The target is a thermonuclease from Microbulbifer.

Target sequence: MKKLLLLCVFSTTLQAAPLTNFQIIDGDTVHGYIGSEYTEIRLQCIDAPETYPSTQSHGPESTQTLIDLLSYGPVDFQSTGRDQYGRETGYLFVNGYNINQEMVARGAAWNYAYYCGNKFELEQDIAYYSNLGLWEDSAPKDPYCFRKNLDRDFCYYNPENNFVLDD

Starting binder sequence: KKKELTKEEKEIIEEAKEKLKEKIEELAKNKKDFFLGFPLTRIMYEALMDLFEKLKGSKVSDKYLIRAMSQVFQEVRKSI

A model of the two together, with the target as the first chain:
């Protein structure tokens, strides 16, 4: 009885695991192996510019940024669950750095507000006001809107939603 | 409608801008591929967290501060 409880506690140590033999599919999708299990991973809380079936501006650059970030060392994956398409969702880590967070901070992906609220909004604001990555475009469109061929106000990022002091 | 920064708030913000500029210029001297490595997030986070703490309780919005510091970064990046 007490030994079984200790074994259950040890199962919590499986929240992050090495990702090996992986292929970067696009800026928010990676396929690879957790142990012997082939795993399709969706980077949680970010939304990368599209590359398929149509290419959105900065789509290829987003993919290349993910390739570069994952080249800096061994990759660990922390699962948060599965999405409605059966993909594993979660966070990638290299040398203790949250790669999902880095993708947004570099303007390689959007903060996915619909699912995660303001989780990476600070990183998005830094990238936006620094004109990094996709924010080099004059009017970047939310990847959801690009997929759906929408052109509405919510498709465009507007960080000026607080009381702002001019100086 | 515009809010007026206090003298103390202006001094704190200006000092933070100068420190950020100096840090970026120093790091850029030593770095091919500086913006592809991991220091960008660390530099900006450290600068912003320190600034938020120094202005905790003031009426200055976080968005204003993020914009101000990010624009310094953008301007220094262009000059490198």
């Amino acid at each position: 009885m007490k030994k079984l409880l200790l074994l259950c506690v040890f199962s919590t140590t499986l929240q992050a695991a090495p990702l090996t033999n992986f292929q970067i599919i696009d800026g928010d999708t990676v396929h690879g192996y957790i142990g012997s299990e082939y795993t399709e991973i969706r980077l949680q809380c970010i939304d990368a510019p599209e590359t398929y079936p149509s290419t959105q501006s900065h789509g290829p650059e987003s993919t290349q940024t993910l390739i570069d970030l994952l080249s800096y060392g061994p990759v660990d994956f922390q699962s948060t669950g599965r999405d409605q398409y059966g993909r594993e969702t979660g966070y990638l880590f290299v040398n203790g750095y949250n790669i999902n967070q880095e993708m947004v901070a570099r303007g390689a992906a959007w903060n996915y507000a619909y699912y995660c609220g303001n989780k990476f909004e600070l990183e998005q604001d830094i990238a936006y006001y620094s004109n990094l990555g996709l924010w080099e475009d004059s009017a970047p469109k939310d990847p959801y809107c690009f997929r759906k061929n929408l052109d509405r106000d919510f498709c465009y990022y507007n960080p000026e939603n607080n009381f702002v002091l001019d100086d | 409608k515009k809010k007026e920064l206090t003298k103390e708030e202006k001094e704190i913000i200006e000092e933070a801008k100068e420190k950020l500029k100096e840090k970026i210029e120093e790091l850029a001297k030593n770095k091919k591929d500086f913006f592809l490595g991991f220091p960008l997030t660390r530099i900006m986070y450290e600068a912003l967290m320190d600034l938020f703490e120094k202005l905790k309780g003031s009426k200055v919005s976080d968005k204003y501060l993020i914009r101000a510091m990010s624009q310094v970064f953008q301007e220094v990046r262009k000059s490198i």

Every structure and every change in binding described here is a computer prediction, and none was measured in the lab.

What do the binder mutations M44→H, V60→Y and S70→V do to predicted affinity for the target? They reduce it greatly, so the starting design remains the incumbent, the best so far. In that design, M44 on helix 2 and S70 on helix 3 rest against the target's I126 and Y129, while V60, in a loop, grazes its L165. The variant cannot be placed reliably. A polar ring at 44 or a branched side chain at 70 may fit poorly, but the trial cannot separate the causes.

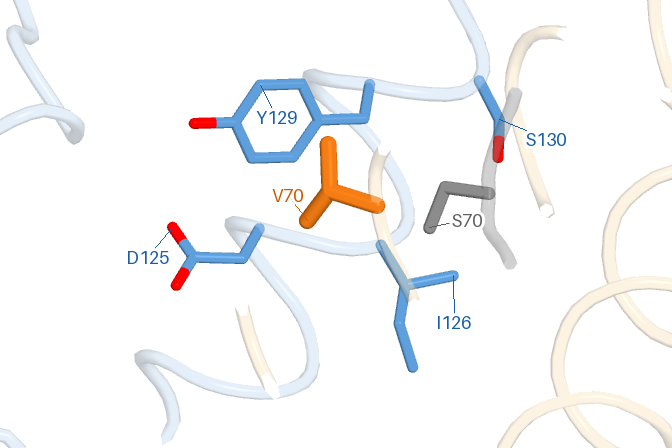
S70→V near target D125, I126, Y129 and S130, with the variant laid onto the earlier pose, the old side chain gray, the new one orange and target residues blue. These views use one predicted model apiece and draw its polar contacts as dashes; the text counts only contacts that most of the models share.

Do F35→E and I66→T give the binder better predicted affinity than the incumbent has? Yes, and this variant becomes the incumbent. On helix 3, threonine keeps isoleucine's contacts with target L122 and D125 and adds I126. Being smaller and partly polar, it may suit this mix of greasy and acidic neighbors. On helix 2, position 35 loses its backbone hydrogen bond to target R106, and elsewhere binder F52 gains contact with target L122. Neither mutation can be credited alone.

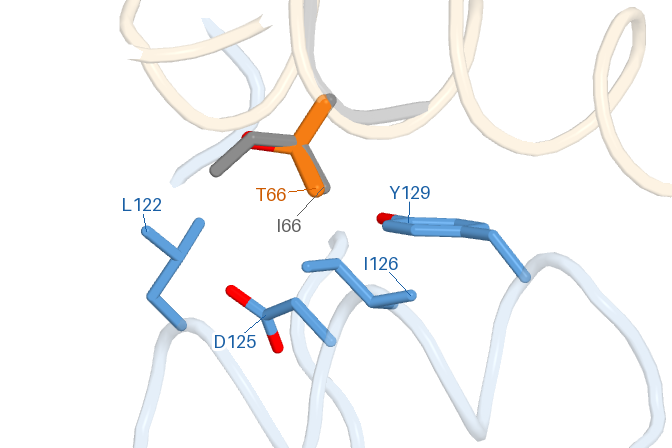
I66→T beside target L122, D125, I126 and Y129.

Are Y45→I, L48→V and R67→K bad news for predicted binding? No, they are good news, and all three carry forward. On helix 2, position 45 shifts from target L122 to E123, and position 48 from I126 to L122. Binder M49 also reaches target L122, while T66 lets go of it. The smaller hydrophobic side chains may let the helices nest more closely. On helix 3, lysine retains arginine's contact with target Y129 and its salt bridge to E160, giving up F163.

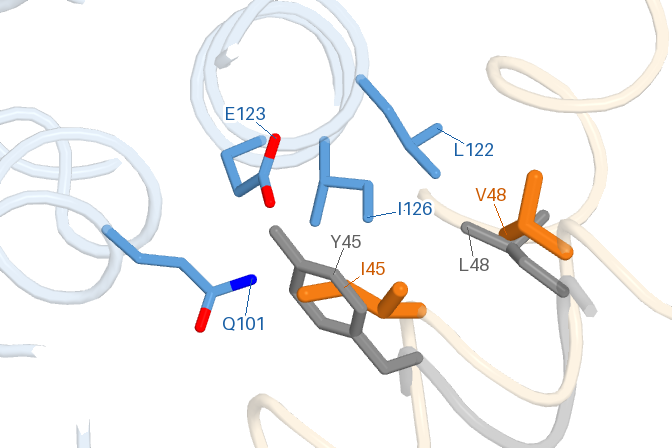
Y45→I and L48→V with target Q101, L122, E123 and I126.

What happens to modelled affinity with R42→T, K59→A and K67→R? It stays about the same, and the incumbent stands. The shorter threonine at 42 only brushes target Y97, where arginine lay against it, and loop position 59 hardly reaches target V164 either way. Arginine at 67 keeps target Y129 but lacks the salt bridge to E160, which suggests that this charge pair is dispensable.

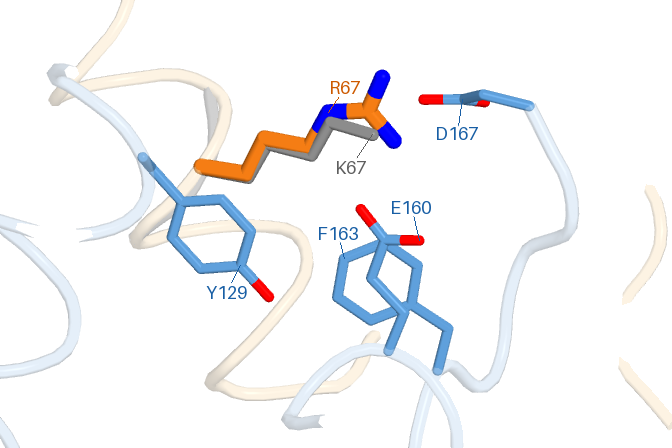
K67→R among target Y129, E160, F163 and D167.

Is affinity expected to beat the incumbent's with K63→T, F73→I and Q74→T? No, it comes out poorer, and the mutations are dropped. All three lie on helix 3. K63 forms salt bridges with target E121 and D125 and a hydrogen bond to Y157; short, neutral threonine loses these and touches Y129, P159 and F163. Meanwhile, F73's contacts with target S130 and L132, and Q74's with S130, dwindle to glancing ones at most. Shrinking side chains at both ends of the helix may loosen it.

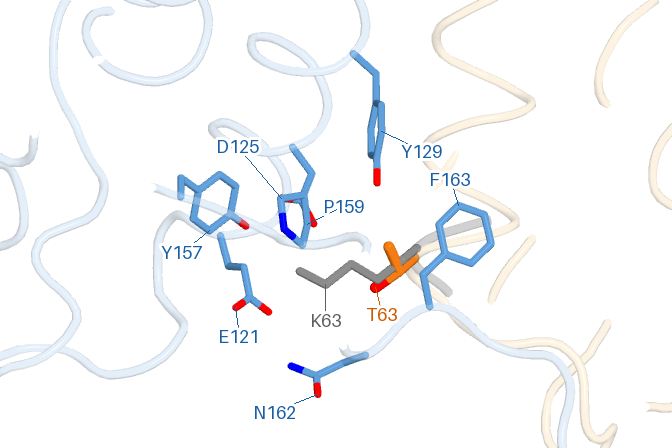
K63→T with target E121, D125, Y129, Y157, P159, N162 and F163.

Do D33→N, R42→E and M49→I spell trouble for predicted binding? No, they are neither good nor bad, and none is kept. Loop position 33 has no lasting contact before or after. Isoleucine replaces methionine against target L122, one hydrophobic side chain for another. Glutamate at 42 reverses the charge and nearly leaves target Y97, so a positive charge seems unnecessary there.

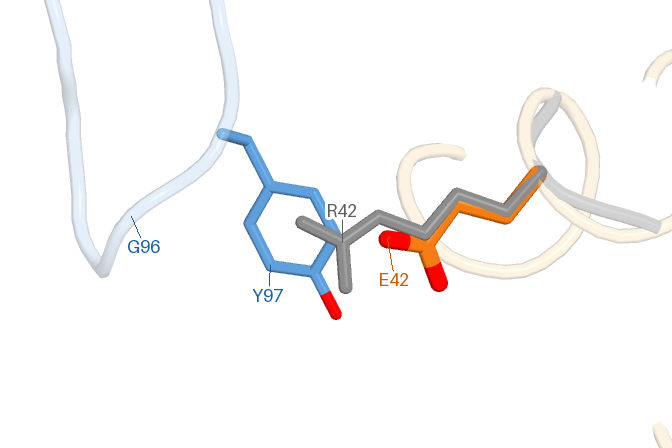
R42→E near target G96 and Y97.

How does computed affinity respond to K3→T, M44→I and T66→F? It falls sharply, and the incumbent holds. In the incumbent, K3 touches target D166 from the binder's opening loop, M44 meets target I126, and T66 sits against D125 and I126. The variant has no dependable placement. A phenyl ring may be too bulky at 66, or branched isoleucine may fit worse than flexible methionine at 44. This is another steep loss involving M44, though again in company.

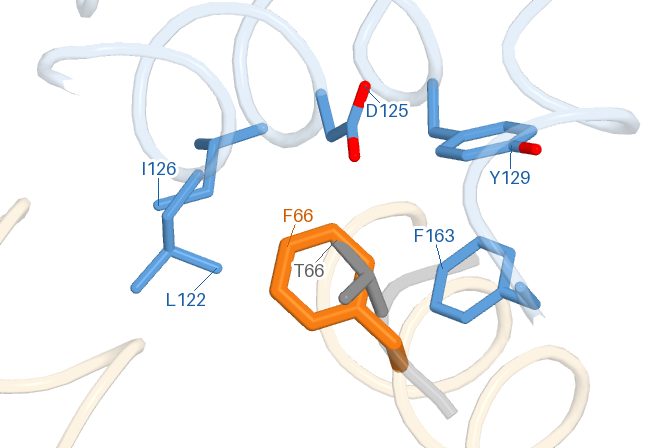
T66→F with target L122, D125, I126, Y129 and F163.

Do K3→F and M49→G lift predicted affinity above the incumbent's? No, it is about equal, so they are set aside. Position 3 trades target D166 for the hydrophobic L165, a natural partner for phenylalanine. Glycine, having no side chain, loses position 49's contact with target L122. Unless the two effects cancel, neither position contributes much.

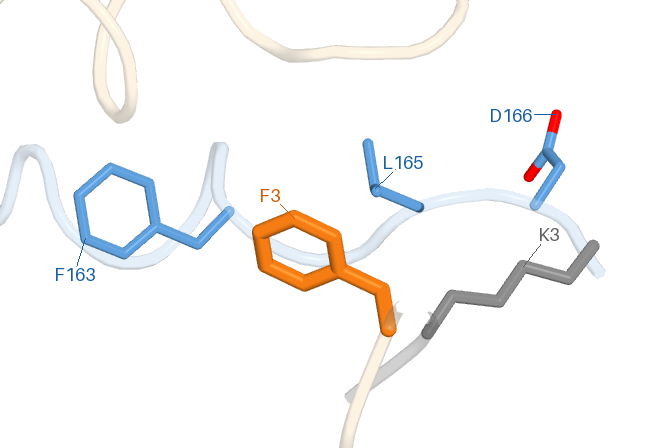
K3→F near target F163, L165 and D166.

Would K3→P, L5→F and S61→N be bad news for modelled binding? They make little difference either way, and the incumbent stays. Positions 3 and 5 lose their hold on target D166 and L165, already faint for the latter. In the loop before helix 3, S61 only skims target F163 and V164, whereas the longer asparagine leans on F163 and hydrogen-bonds to the backbone of N162. New contacts at this edge bring no net gain.

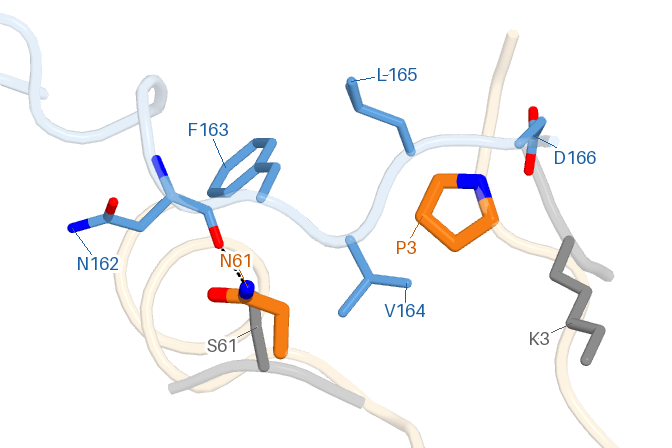
S61→N and K3→P beside target N162, F163, V164, L165 and D166.

What do L36→M, S61→E and K63→I do to expected affinity? They leave it essentially alone and are not adopted. On helix 2, methionine preserves position 36's contact with target Y72 and its backbone hydrogen bond to R106. Glutamate at 61 reaches target F163. Isoleucine at 63 forfeits lysine's salt bridges and hydrogen bond but lies against target D125, Y129, P159 and F163. Hydrophobic contact may be able to stand in for charge pairing here.

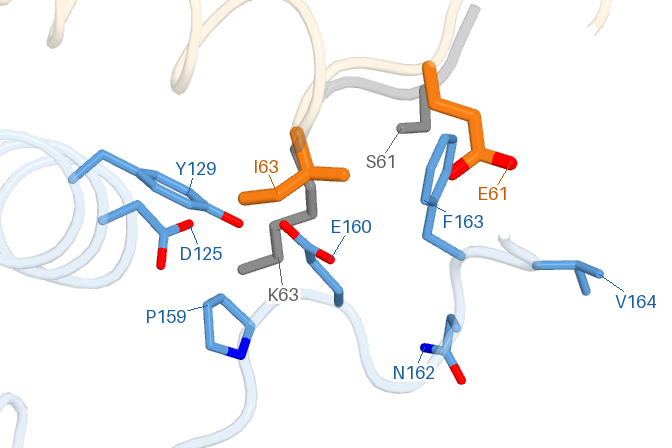
K63→I and S61→E with target D125, Y129, P159, E160, N162, F163 and V164.

Does the binder gain predicted affinity from R42→E and M49→K? No, it roughly matches the incumbent, which remains. Glutamate again has only a faint touch on target Y97, and binder Y64 picks up target V164. Lysine at 49 still meets target L122, plausibly through its hydrocarbon stem. With isoleucine, glycine and lysine all tolerated, position 49 looks permissive.

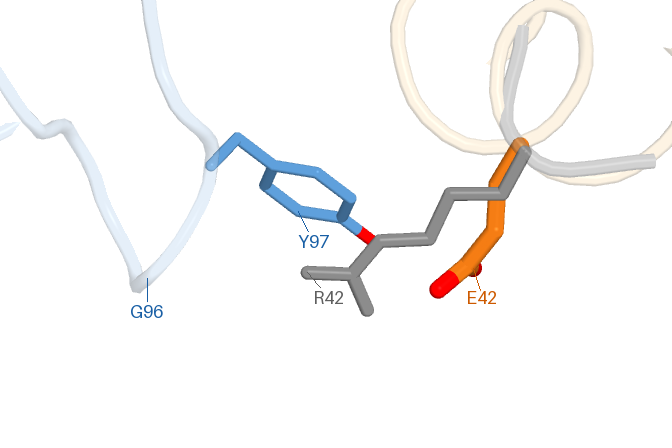
R42→E alongside target G96 and Y97.

Are F52→S and K63→A unwelcome for computed binding? Yes, it weakens, and both are discarded. Serine on helix 2 loses the contact that F52's ring makes with target L122. Alanine at 63 retains only target F163, with no salt bridges or hydrogen bond. Since isoleucine was tolerated there and threonine was also part of a loss, position 63 may need either lysine's charge or enough nonpolar bulk, although F52→S could share the blame.

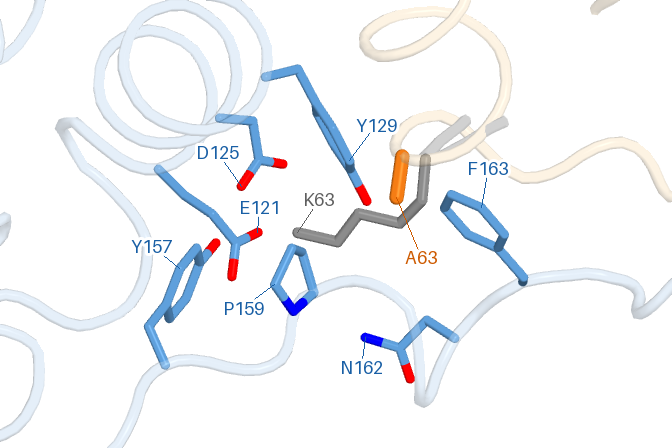
K63→A with target E121, D125, Y129, Y157, P159, N162 and F163.

Where do L36→K, V48→I and F52→D leave predicted affinity? About where it was, so the incumbent is unchanged. Lysine at 36 keeps target Y72 and the bond to R106, which uses the binder's backbone and so needs no particular side chain. The larger isoleucine at 48 spans target L122 and I126, while D52 and M49 both lose L122. Losing F52's ring is tolerable here, which points toward K63→A as the cause of the previous loss, unless I48 compensates.

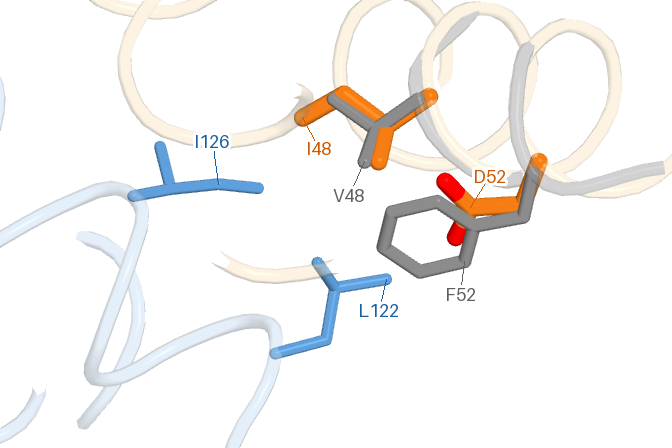
V48→I and F52→D with target L122 and I126.

Do Y64→E and F73→Y improve on the incumbent's modelled affinity? No, it is much the same, and neither is kept. On helix 3, glutamate maintains position 64's contacts with target F163 and L165, adds V164, and hydrogen-bonds to the backbone of V164 and L165. Tyrosine at 73 touches target S130 and L132 just as phenylalanine does. The new bonds may merely repay the cost of drawing a charged group out of water.

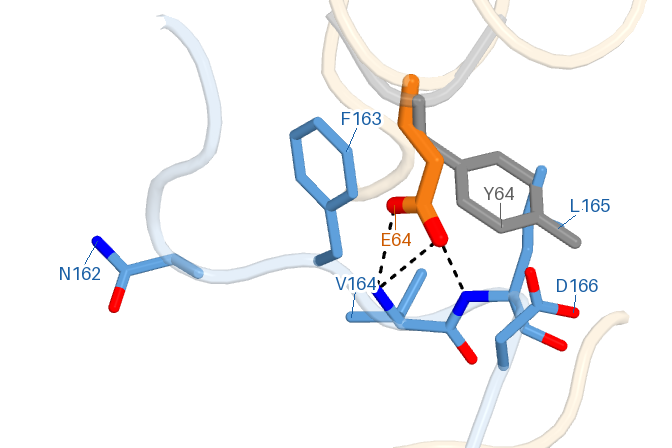
Y64→E beside target N162, F163, V164, L165 and D166.

Is the set K3→Y, F73→Y and Q74→G bad news for predicted binding? It is neither good nor bad, and the incumbent continues. Position 3 moves from target D166 to F163, and Y73 again meets target S130 and L132. Glycine at 74 all but gives up S130. That makes the Q74 side chain look expendable, so the earlier loss involving Q74→T more likely arose at 63 or 73.

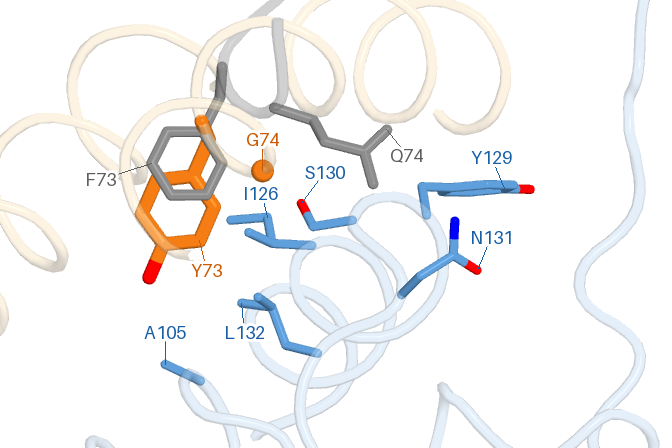
F73→Y and Q74→G with target A105, I126, Y129, S130, N131 and L132.

What is the predicted effect of Y64→V and S70→W on affinity? A large drop, with the incumbent retained. Y64's contacts with target F163 and L165, and S70's with Y129, give way to a complex too uncertain to interpret. Position 64 has already accepted glutamate, whereas both valine and tryptophan at 70 accompany severe losses. The likeliest inference is that there is little room beside target Y129 for more than serine, though no trial changes S70 alone.

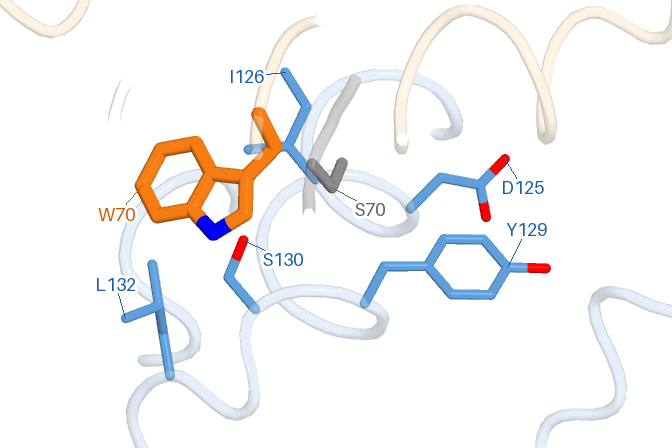
S70→W with target D125, I126, Y129, S130 and L132.

Do L36→E, I45→R and K63→W yield better computed affinity than the incumbent's? No, about equal affinity, and they go no further. Position 36 again keeps target Y72 and R106. Arginine at 45 only skirts target Q101, L122, E123 and I126, where isoleucine rested on E123, and binder V48 gains target I126. Tryptophan at 63 exchanges lysine's partners for target Y129 and E160, consistent with bulk substituting for charge.

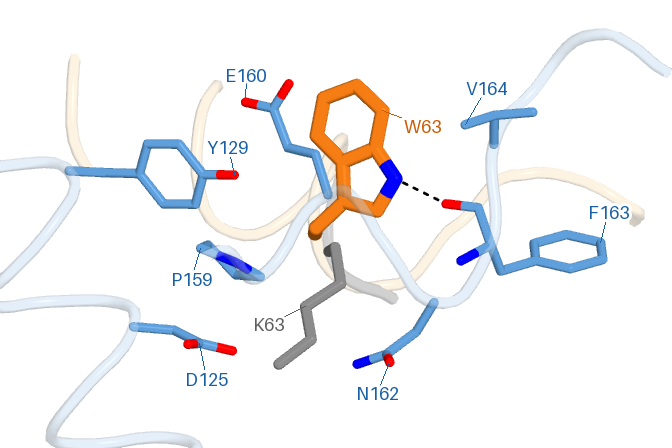
K63→W with target D125, Y129, P159, E160, N162, F163 and V164.

Are P39→K, R42→Q and F73→Y bad news for expected binding? No, they are good news, and the variant becomes the incumbent. On helix 2, position 39 stays at the fringe of target Y97, while glutamine at 42 leaves Y97 to hydrogen-bond with Q101, pairing amide with amide. Y73 moves from target S130 and L132 onto I126. F73→Y brought no gain in earlier combinations, so the benefit may come from Q42's bond, from replacing a helix-straining proline, or from the three together.

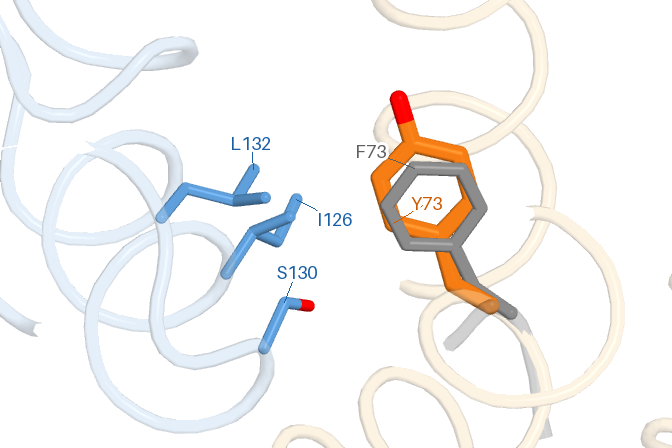
F73→Y with target I126, S130 and L132.

That variant is the best overall, with a confidently modelled interface and far better predicted binding than the start. It carries F35→E, P39→K, R42→Q, Y45→I, L48→V, I66→T, R67→K and F73→Y.

Final binder sequence: KKKELTKEEKEIIEEAKEKLKEKIEELAKNKKDFELGFKLTQIMIEAVMDLFEKLKGSKVSDKYLTKAMSQVYQEVRKSI

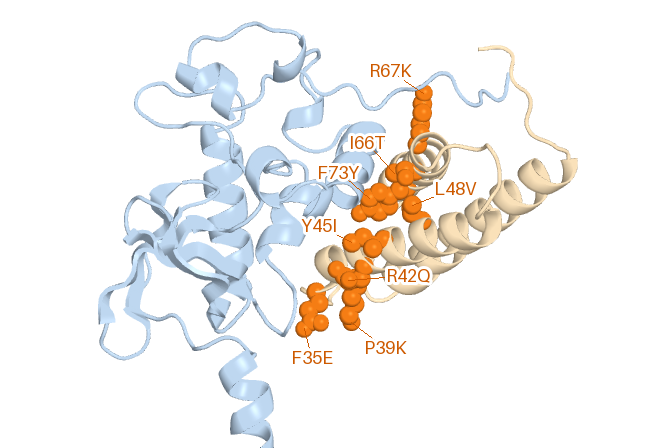
The whole final complex, with the target pale blue, the binder pale orange and the side chains that differ from the start as orange spheres.

So what does this target want from a binder? The predictions favor two helices gathered around the target helix bearing L122, D125, I126, Y129 and S130. Binder M44, T66 and Y73 meet target I126, V48, M49 and F52 cover L122, and I45 lies against Q101 and E123. Methionine at 44, compact hydrophobic side chains at 45 and 48, threonine at 66, serine at 70 and an aromatic ring at 73 are the favored choices. At 63, lysine pairs with target E121 and D125, though a bulky nonpolar side chain also seems to serve. K67 adds contact with target Y129 and an apparently optional salt bridge to E160.

Nearby in the final model, binder F38 lies among target L69, Y72, Y97, I99 and E102, while binder E35, T41 and Q42 hydrogen-bond to target Y97, E102 and Q101 respectively. F38 and T41 are never mutated, so their importance is untested.

The predictions argue against enlarging 70, putting a large ring at 66, replacing M44 or shortening 63 to a small side chain, although each warning rests on combined mutations. Binder positions 3, 36 and 49 appear forgiving, and extra contacts with the target loop from N162 to L165 bring no predicted gain.